# Side-chain recognition between a nanobody and a Rhizobiaceae toxin

The target, a toxin from Rhizobiaceae: MKFYRLSPLAEADIEQIWRYTFENWSSAQADRYIDDLFDAFELLADNPSMAQRGHGVTAGYRRYRVGHHLIFYKPAAGKGVEIIRILHEKSDMLRHLRFD

The starting binder, a 120-residue nanobody: EVQLVESGGGLVQAGGSLRLSCAASGFTFSKFTMDWYRQAPGKQRVVVASIYFVGYTRYSNSVKGRFTISRDNAKNTVYLQMNSLKPEDTAVYYCAAGGYDDSGTYYEYWGQGTQVTVSS

Predicted complex (target, then binder):
């Protein structure tokens, strides 16, 4: 079973990241970067209670870095995690973290 | 009513090929991630292939290079092409869909499964 879910905003974030990477480098590099993101989703799903340093502004959300992006996630009901957003490290993250 | 209906399973000799189909209805197919899972006797159900946005695909290591997932959004159908089949591929194969509706609620839908048996 897959033990992670992508929110609609996280799915849009992934699509944006793929397009940006494809446009600025290559389809091969975009695919590799997306593979790294999905590998991280699986890691977080296996370790949902693992705290990450620099936990953000919103209580209950955790973060994990992949390359130049931060994955924001929370434990899912039952097993696994829900991936909420994937934001570039230099974005205005505080204003974006309140998407509930 | 949401339906996922698998077809294309059967008995095949090792080294052979099968193509599974899963016809979907009752949800916005193009917005959902589509997966193939399999469950061998006495084992847990595991994902073997997934297809996401813009056609990005992932495979388990056990099927990578032999299986290919694809989707046809015009026909609301997901496929699994299975080549170079081995006896250890014997399982019930399930089509699954995961995604959010317009209200932001997450849904997970499952088909009834189709049996694939690979004889040595």
């Amino acid at each position: 079973m897959k033990f992670y879910r992508l929110s609609p905003l996280a799915e849009a974030d992934i699509e944006q990241i793929w397009r940006y990477t494809f446009e600025n480098w290559s389809s091969a590099q975009a695919d590799r970067y997306i593979d790294d993101l999905f590998d991280a989703f699986e890691l977080l799903a296996d370790n949902p209670s693992m705290a990450q340093r620099g936990h953000g502004v919103t209580a209950g959300y955790r973060r994990y870095r992949v390359g130049h992006h931060l994955i924001f996630y929370k434990p899912a009901a039952g097993k696994g995690v829900e991936i909420i957003r994937i934001l570039h490290e230099k974005s205005d993250m505080l204003r974006h973290l309140r998407f509930d | 009513e949401v339906q996922l209906v698998e077809s294309g399973g059967g008995l095949v000799q090792a080294g052979g090929s099968l193509r599974l189909s899963c016809a979907a209805s009752g949800f916005t197919f193009s917005k959902f991630t589509m997966d193939w899972y399999r469950q061998a006797p006495g084992k847990q159900r595991v994902v073997v292939a997934s297809i996401y946005f813009v056609g990005y695909t992932r495979y388990s290591n056990s099927v990578k290079g032999r299986f290919t997932i694809s989707r046809d959004n015009a026909k609301n159908t997901v496929y699994l092409q299975m080549n170079s089949l081995k006896p250890e591929d014997t399982a019930v194969y399930y089509c699954a869909a995961g995604g959010y509706d317009d209200s932001g609620t997450y849904y997970e839908y499952w088909g009834q499964g189709t049996q694939v048996t690979v004889s040595s």

The site takes in the toxin's N-terminal Met1 and Lys2, a strand from Tyr4 to Leu6, the loop residue Ser7 and the strand residue Glu82. Helical stretches supply Pro8, Glu11, Ala12, Ile14 and Glu15, along with Ile34, Asp35 and Phe38, so the surface mixes hydrophobic side chains with acidic ones.

In the starting complex, the binder's framework residues Tyr37, Arg45, Val47 and Trp110 gather around the toxin's N-terminus, and binder Asp35 in CDR1 forms a salt bridge with target Lys2. CDR2 covers target Phe38 and its surroundings, while CDR3 lies along target Arg5 to Pro8. Numbering is sequential along each chain and follows no antibody scheme.

All structures and binding effects described here, however plausible, are computed predictions and have not been measured. Each variant is compared with its parent, the best design up to that point.

## 1. Y52N in CDR2

With Y52N, predicted affinity for the target worsens sharply. The parent's Tyr52 hydrogen-bonds to target Lys2 and Tyr4 and rests against Phe38, whereas the variant cannot be placed reliably on the toxin. Asparagine can also form hydrogen bonds, but it probably lacks the reach and ring surface to serve these partners together.

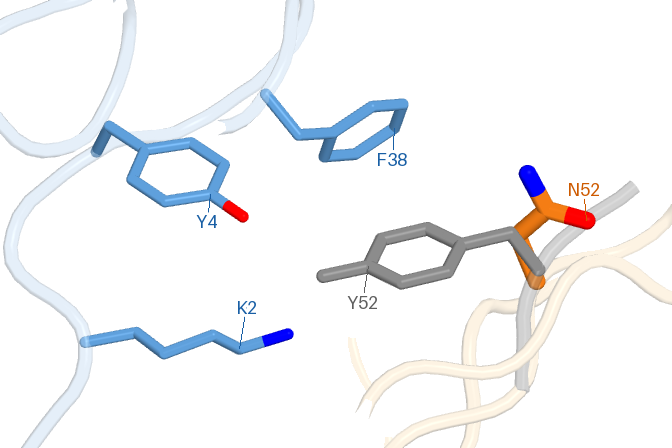
Y52N laid onto the parent's pose, with the old side chain gray, the new one orange, and target Lys2, Tyr4 and Phe38 blue. Each close-up shows one of several predicted models, with close polar atoms joined by dashes; a bond that most other predictions lack is treated as absent in the text.

## 2. E108R in CDR3

In the model, E108R renders the binder far less sticky toward the target. Binder Glu108 only grazes target Met1, yet no dependable complex emerges with arginine. So faint a contact does not explain the loss, although a charge reversal near the toxin's positively charged N-terminal segment may contribute.

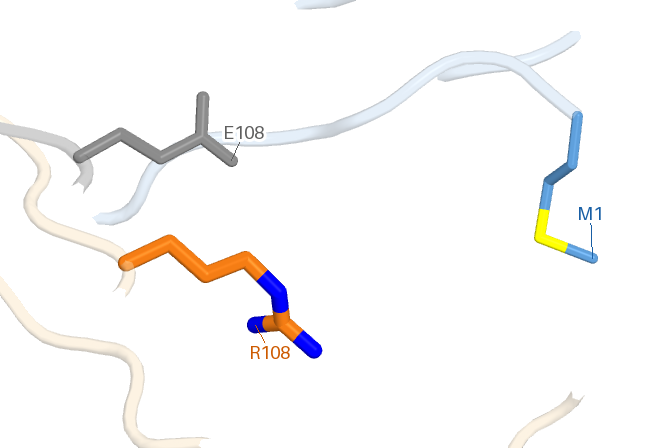
E108R beside target Met1.

## 3. V54R in CDR2

If the binder acquires V54R, the complex is expected to be more stable. Binder Val54 hardly reaches target Glu15, while arginine lies against both Glu15 and Trp18. The longer side chain appears to span a gap to the helix, and its positive charge is compatible with the acidic surface there. This variant becomes the parent.

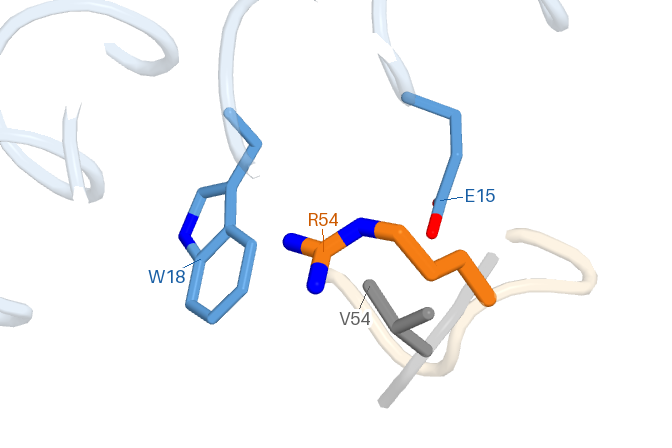
V54R with target Glu15 and Trp18.

## 4. F53G in CDR2

Under F53G, the predicted interaction is essentially unaffected. Binder Phe53 leans on target Glu11, which glycine scarcely meets. Contacts also lapse between binder Arg54 and target Trp18, and between binder Tyr100 and target Leu6. Either this packing is worth little or glycine's backbone freedom offsets its loss. The parent keeps Phe53.

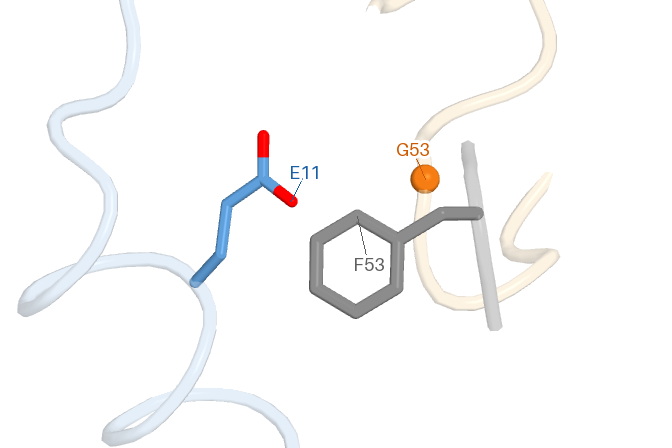
F53G beside target Glu11.

## 5. Y100F in CDR3

The Y100F variant is classed as affinity-reducing in the prediction. Binder Tyr100 lies along target Arg5, Leu6, Ser7 and Pro8 and hydrogen-bonds to Glu82. Phenylalanine preserves the packing from Leu6 to Pro8 but loses Arg5 and the bond to Glu82. Because the two side chains differ only by a hydroxyl, that bond is the likeliest source of tyrosine's advantage.

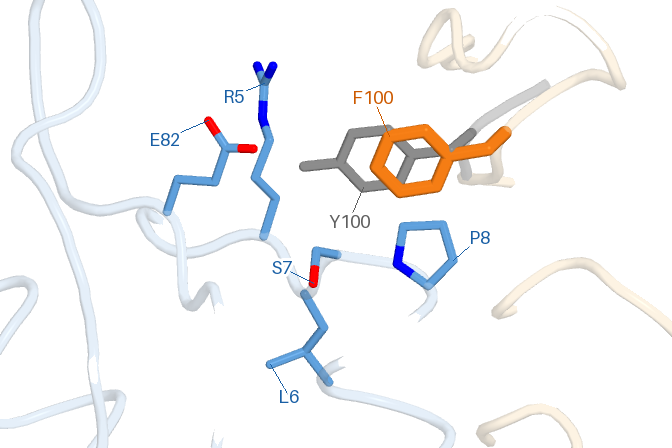
Y100F with target Arg5, Leu6, Ser7, Pro8 and Glu82.

## 6. Y56D in CDR2

With Y56D, computed affinity falls steeply. The parent's Tyr56 sits against target Ile34 and Phe38 and hydrogen-bonds to target Asp35; the variant finds no convincing binding position. Aspartate presumably removes hydrophobic cover while bringing a negative charge close to the target's own carboxylate.

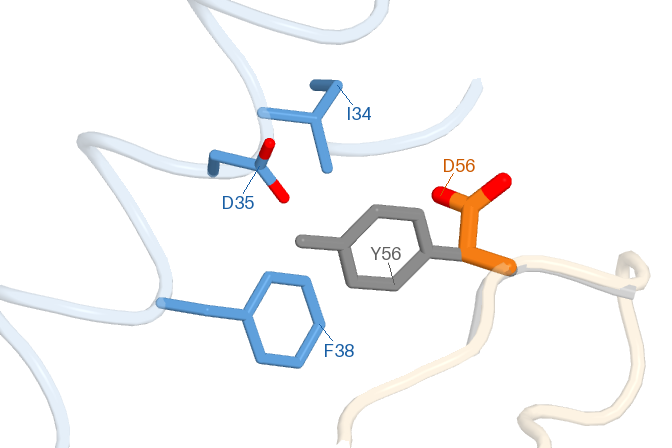
Y56D laid onto the parent's pose, with target Ile34, Asp35 and Phe38.

## 7. Y100N in CDR3

Y100N is predicted to make the binder less sticky toward the target. Asparagine still touches target Pro8 and forms a hydrogen bond to the Leu6 backbone, but it gives up tyrosine's broader packing and the link to Glu82. The new bond seems to repay only part of that loss.

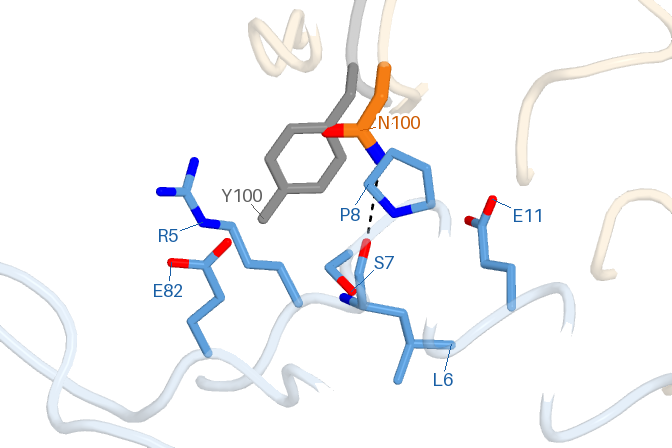
Y100N with target Arg5 to Pro8, Glu11 and Glu82.

## 8. Y52A in CDR2

If the binder takes on Y52A, the modelled complex is less stable. In this parent, Tyr52 hydrogen-bonds to target Tyr4 and presses on Leu6 and Phe38, whereas alanine holds no lasting contact. Elsewhere, binder Tyr56 gains a bond to the backbone of target Asp35, and binder Tyr37 leaves target Met1. The penalty is milder than with asparagine, perhaps because a methyl group leaves no polar atoms to satisfy, though the two variants have different parents.

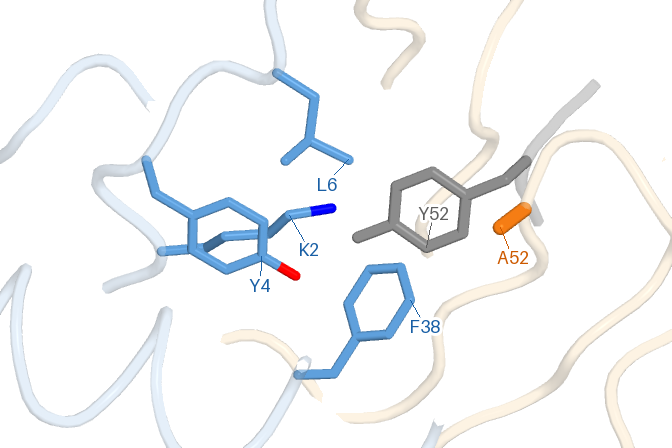
Y52A with target Lys2, Tyr4, Leu6 and Phe38.

## 9. Y52R in CDR2

Under Y52R, the predicted interaction is strongly disfavoured. Tyrosine's contacts with target Tyr4, Leu6 and Phe38 give way to a complex too uncertain to describe. Arginine has ample length, but its charge is probably ill suited to a partly hydrophobic niche beside target Lys2.

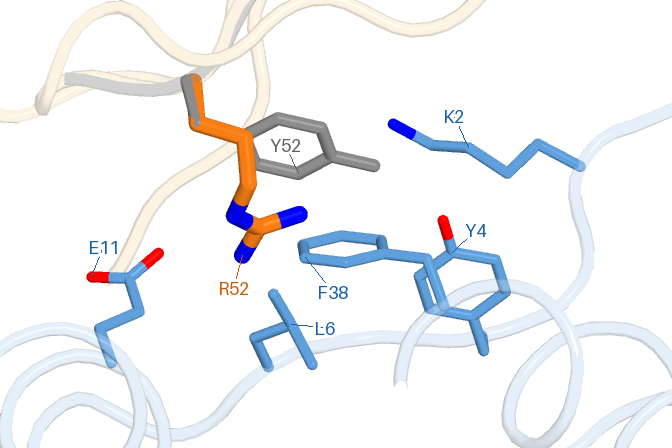
Y52R laid onto the parent's pose, with target Lys2, Tyr4, Leu6, Glu11 and Phe38.

## 10. Y56R in CDR2

The calculation classes Y56R as severely affinity-reducing. Where tyrosine covers target Ile34 and Phe38, arginine yields no trustworthy arrangement, even though it could in principle pair with target Asp35. Both charges fare badly here, which suggests that the hydrophobic neighbours set the requirement.

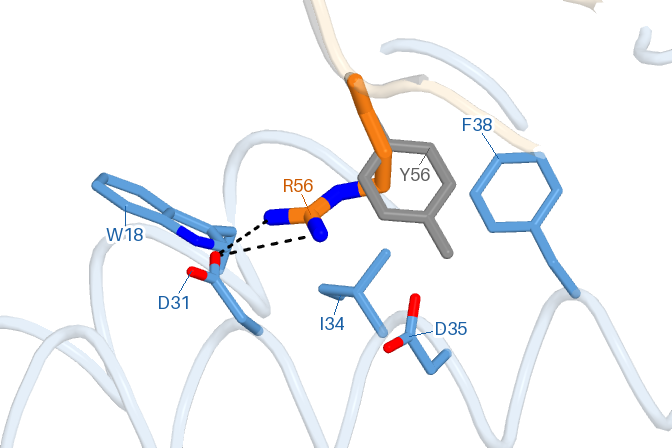
Y56R with target Trp18, Asp31, Ile34, Asp35 and Phe38.

## 11. Y56I in CDR2

With Y56I, predicted affinity improves. Isoleucine keeps the contact with target Phe38, exchanges Ile34 for Ile14 and drops the hydrogen bond to target Asp35. Nearby, binder Thr33 and Ser50 gain hydrogen bonds to target Glu11 and Lys2 respectively, and binder Tyr52 meets Glu11. Binder Arg54 leaves target Trp18, while binder Arg58 loses its links to target Asp39 and the Asp35 backbone.

A compact hydrophobic side chain may let CDR2 settle closer to target Glu11 and Ile14, outweighing the contacts surrendered. The new parent carries V54R and Y56I.

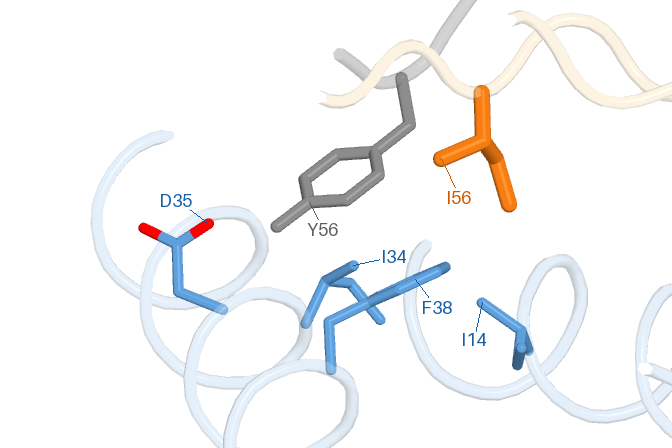
Y56I with target Ile14, Ile34, Asp35 and Phe38.

## 12. Y52W in CDR2

Y52W leaves the modelled binder much less sticky toward the target. Tryptophan lies against target Ile14 and Phe38 but lacks tyrosine's hydrogen bonds to Lys2 and Tyr4 and its packing with Leu6 and Glu11. Other contacts shift too: binder Arg54 regains target Trp18, while binder Val47 parts from target Lys2. The larger ring seems to displace the interface, so aromatic character alone is not enough.

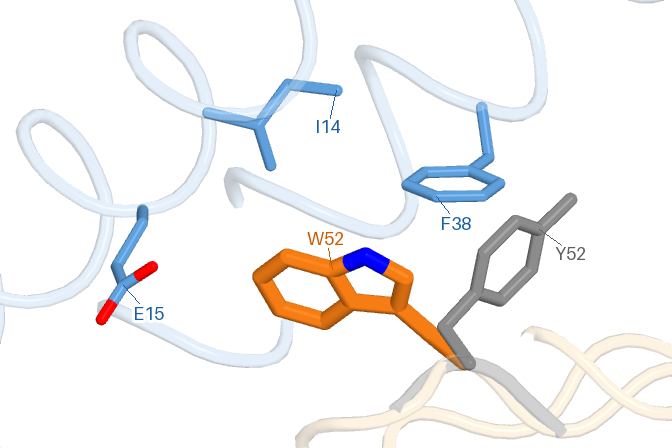
Y52W with target Ile14, Glu15 and Phe38, the parent laid onto the variant's pose.

## 13. R54Y in CDR2

Assuming the binder acquires R54Y, the complex is predicted to be far less stable. The parent's Arg54 runs along target Glu11, Ala12 and Glu15 and forms a salt bridge with Glu15. Tyrosine contacts Ile14 instead, and binder Tyr52 loses its packing with target Leu6 and Glu11. New salt bridges from binder Arg58 to target Asp39 and Glu42 do not compensate. A rigid ring probably cannot follow the helix as a flexible chain does.

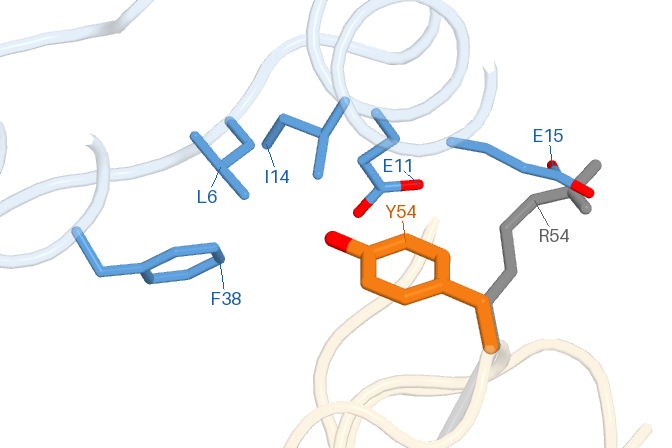
R54Y with target Leu6, Glu11, Ile14, Glu15 and Phe38, the parent laid onto the variant's pose.

## 14. Y100H in CDR3

Under Y100H, the computed interaction is disfavoured. Histidine stays against target Ser7 and Pro8 and bonds to the Leu6 backbone, but it loses Glu82. In CDR2, binder Phe53 moves from target Pro8 toward Ile14 and Glu15, and binder Tyr52 leaves target Glu11. As with phenylalanine and asparagine, the missing bond to Glu82 is a plausible cause.

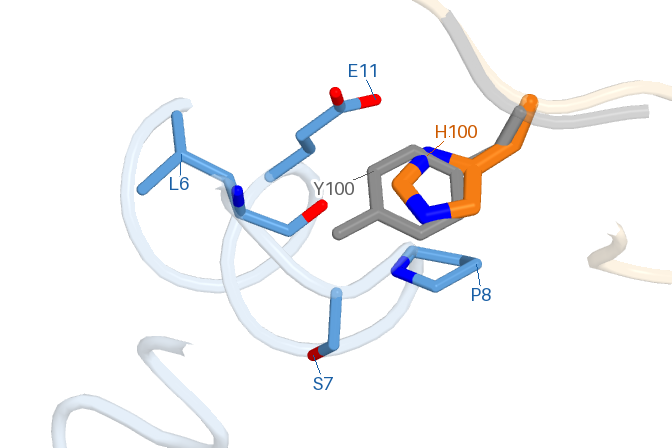
Y100H with target Leu6, Ser7, Pro8 and Glu11, the parent laid onto the variant's pose.

## 15. R54L in CDR2

The R54L variant is predicted to be roughly affinity-neutral. Leucine loses the salt bridge to target Glu15 but still lies against Glu11 and Ala12, and its backbone hydrogen-bonds to Glu11. Binder Thr33 loses its own bond to that glutamate. The result suggests that aliphatic packing along the helix supplies much of what this position needs, with charge dispensable. The parent retains Arg54.

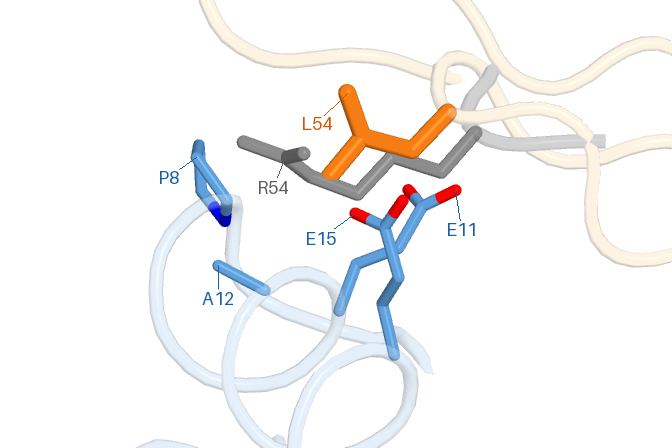
R54L with target Pro8, Glu11, Ala12 and Glu15.

## 16. Y100T in CDR3

With Y100T, expected affinity drops greatly. Threonine keeps none of tyrosine's contacts with target Ser7, Pro8 and Glu82 and makes no stable replacement, although binder Arg58 gains salt bridges to target Asp39 and Glu42. The other substitutes at position 100 all reach Pro8, which may be why this short, branched residue costs more.

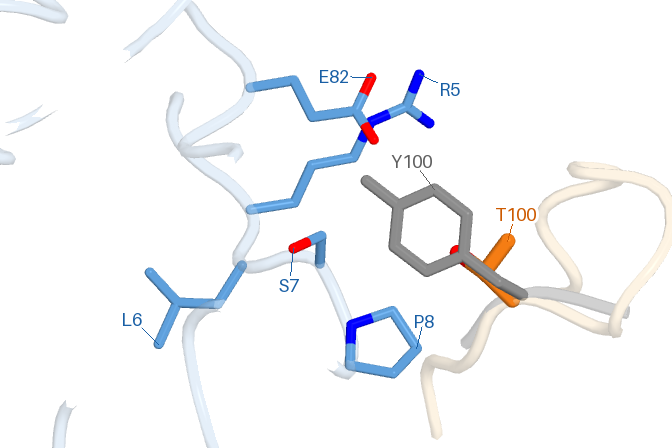
Y100T with target Arg5, Leu6, Ser7, Pro8 and Glu82.

## 17. F53G in CDR2, alongside Ile56

In the current parent, F53G is predicted to render the binder stickier toward the target. Glycine preserves the backbone hydrogen bond to target Glu11 while shedding the ring's packing against Pro8 and Glu11. The bond from binder Thr33 to Glu11 also disappears.

These losses do not explain the gain, but glycine may let the loop hold its shape with less strain. The same change is neutral in variant 4, whose parent differs only in having Tyr56, so its benefit appears to depend on Ile56. F53G is carried forward.

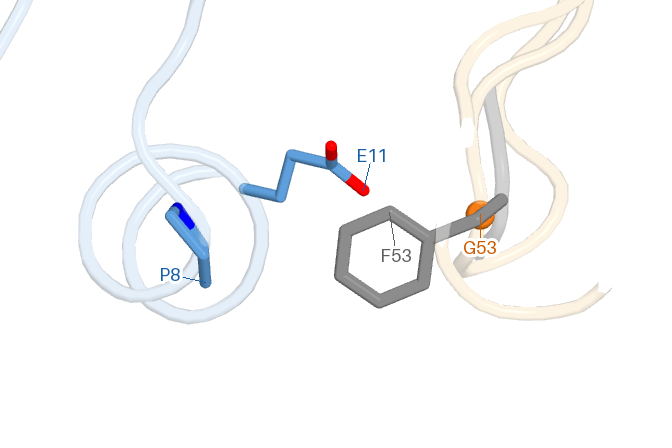
F53G with target Pro8 and Glu11.

## 18. G53K in CDR2

If the binder acquires G53K, the modelled complex is much less stable. Lysine forms a salt bridge with target Glu11, but the backbones of binder residues 53 and 54 no longer hydrogen-bond to that glutamate. Binder Tyr52 also leaves Glu11, and binder Tyr37 loses its bond to the target Lys2 backbone. The new ion pair, even with added bridges from binder Arg58 to target Asp39 and Glu42, seems a poor exchange for a close backbone fit. Gly53 stays.

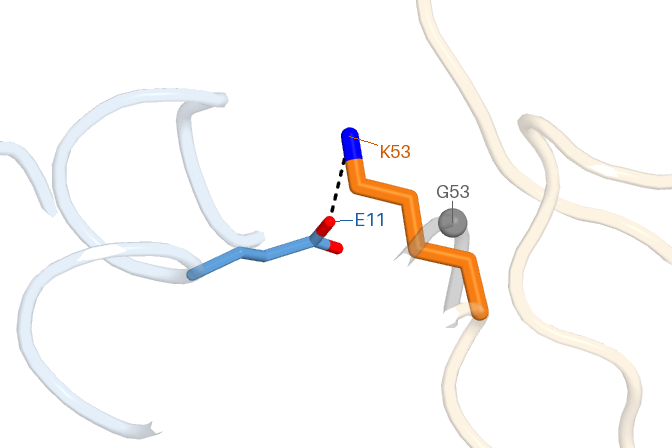
G53K beside target Glu11.

## What the toxin asks of a binder

The best design is variant 17, which combines F53G, V54R and Y56I. Its predicted binding is far better than that of the starting nanobody, and its interface is modelled with moderate confidence.

Its sequence: EVQLVESGGGLVQAGGSLRLSCAASGFTFSKFTMDWYRQAPGKQRVVVASIYGRGITRYSNSVKGRFTISRDNAKNTVYLQMNSLKPEDTAVYYCAAGGYDDSGTYYEYWGQGTQVTVSS

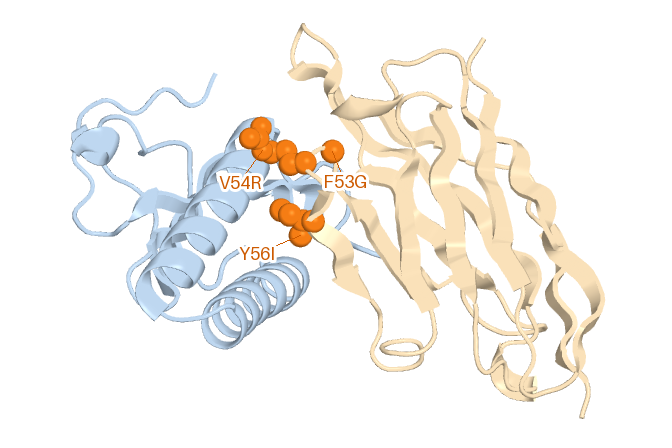
The whole final complex, with the target pale blue, the binder pale orange and the side chains that differ from the start as orange spheres.

The predictions favour tyrosine at binder positions 52 and 100, where every substitute tried does worse. Tyr52 hydrogen-bonds to target Lys2 and Tyr4 while fitting against Leu6, Glu11 and Phe38. Tyr100 covers target Ser7 and Pro8 and bonds to Glu82. Both positions seem to need the ring together with its hydroxyl.

In the rest of CDR2, they favour a compact hydrophobic isoleucine at 56, facing target Ile14 and Phe38. With that in place, glycine is preferred at 53, and arginine or leucine serves at 54, lying along target Glu11 and Ala12 while the loop backbone bonds to Glu11. The binder's framework, Asp35 and Ser50 hold the toxin's N-terminus, and binder Arg58 and Tyr106 engage target Asp35 and Arg5 respectively, though no variant tests these residues directly.

The changes predicted to be worth avoiding include either charge at 56, tyrosine at 54, lysine at 53 and arginine at 108. Extra salt bridges from binder Arg58 appear in several of the poorest variants, so a close fit around target Glu11 and Phe38 looks a better guide to predicted affinity than added ion pairs.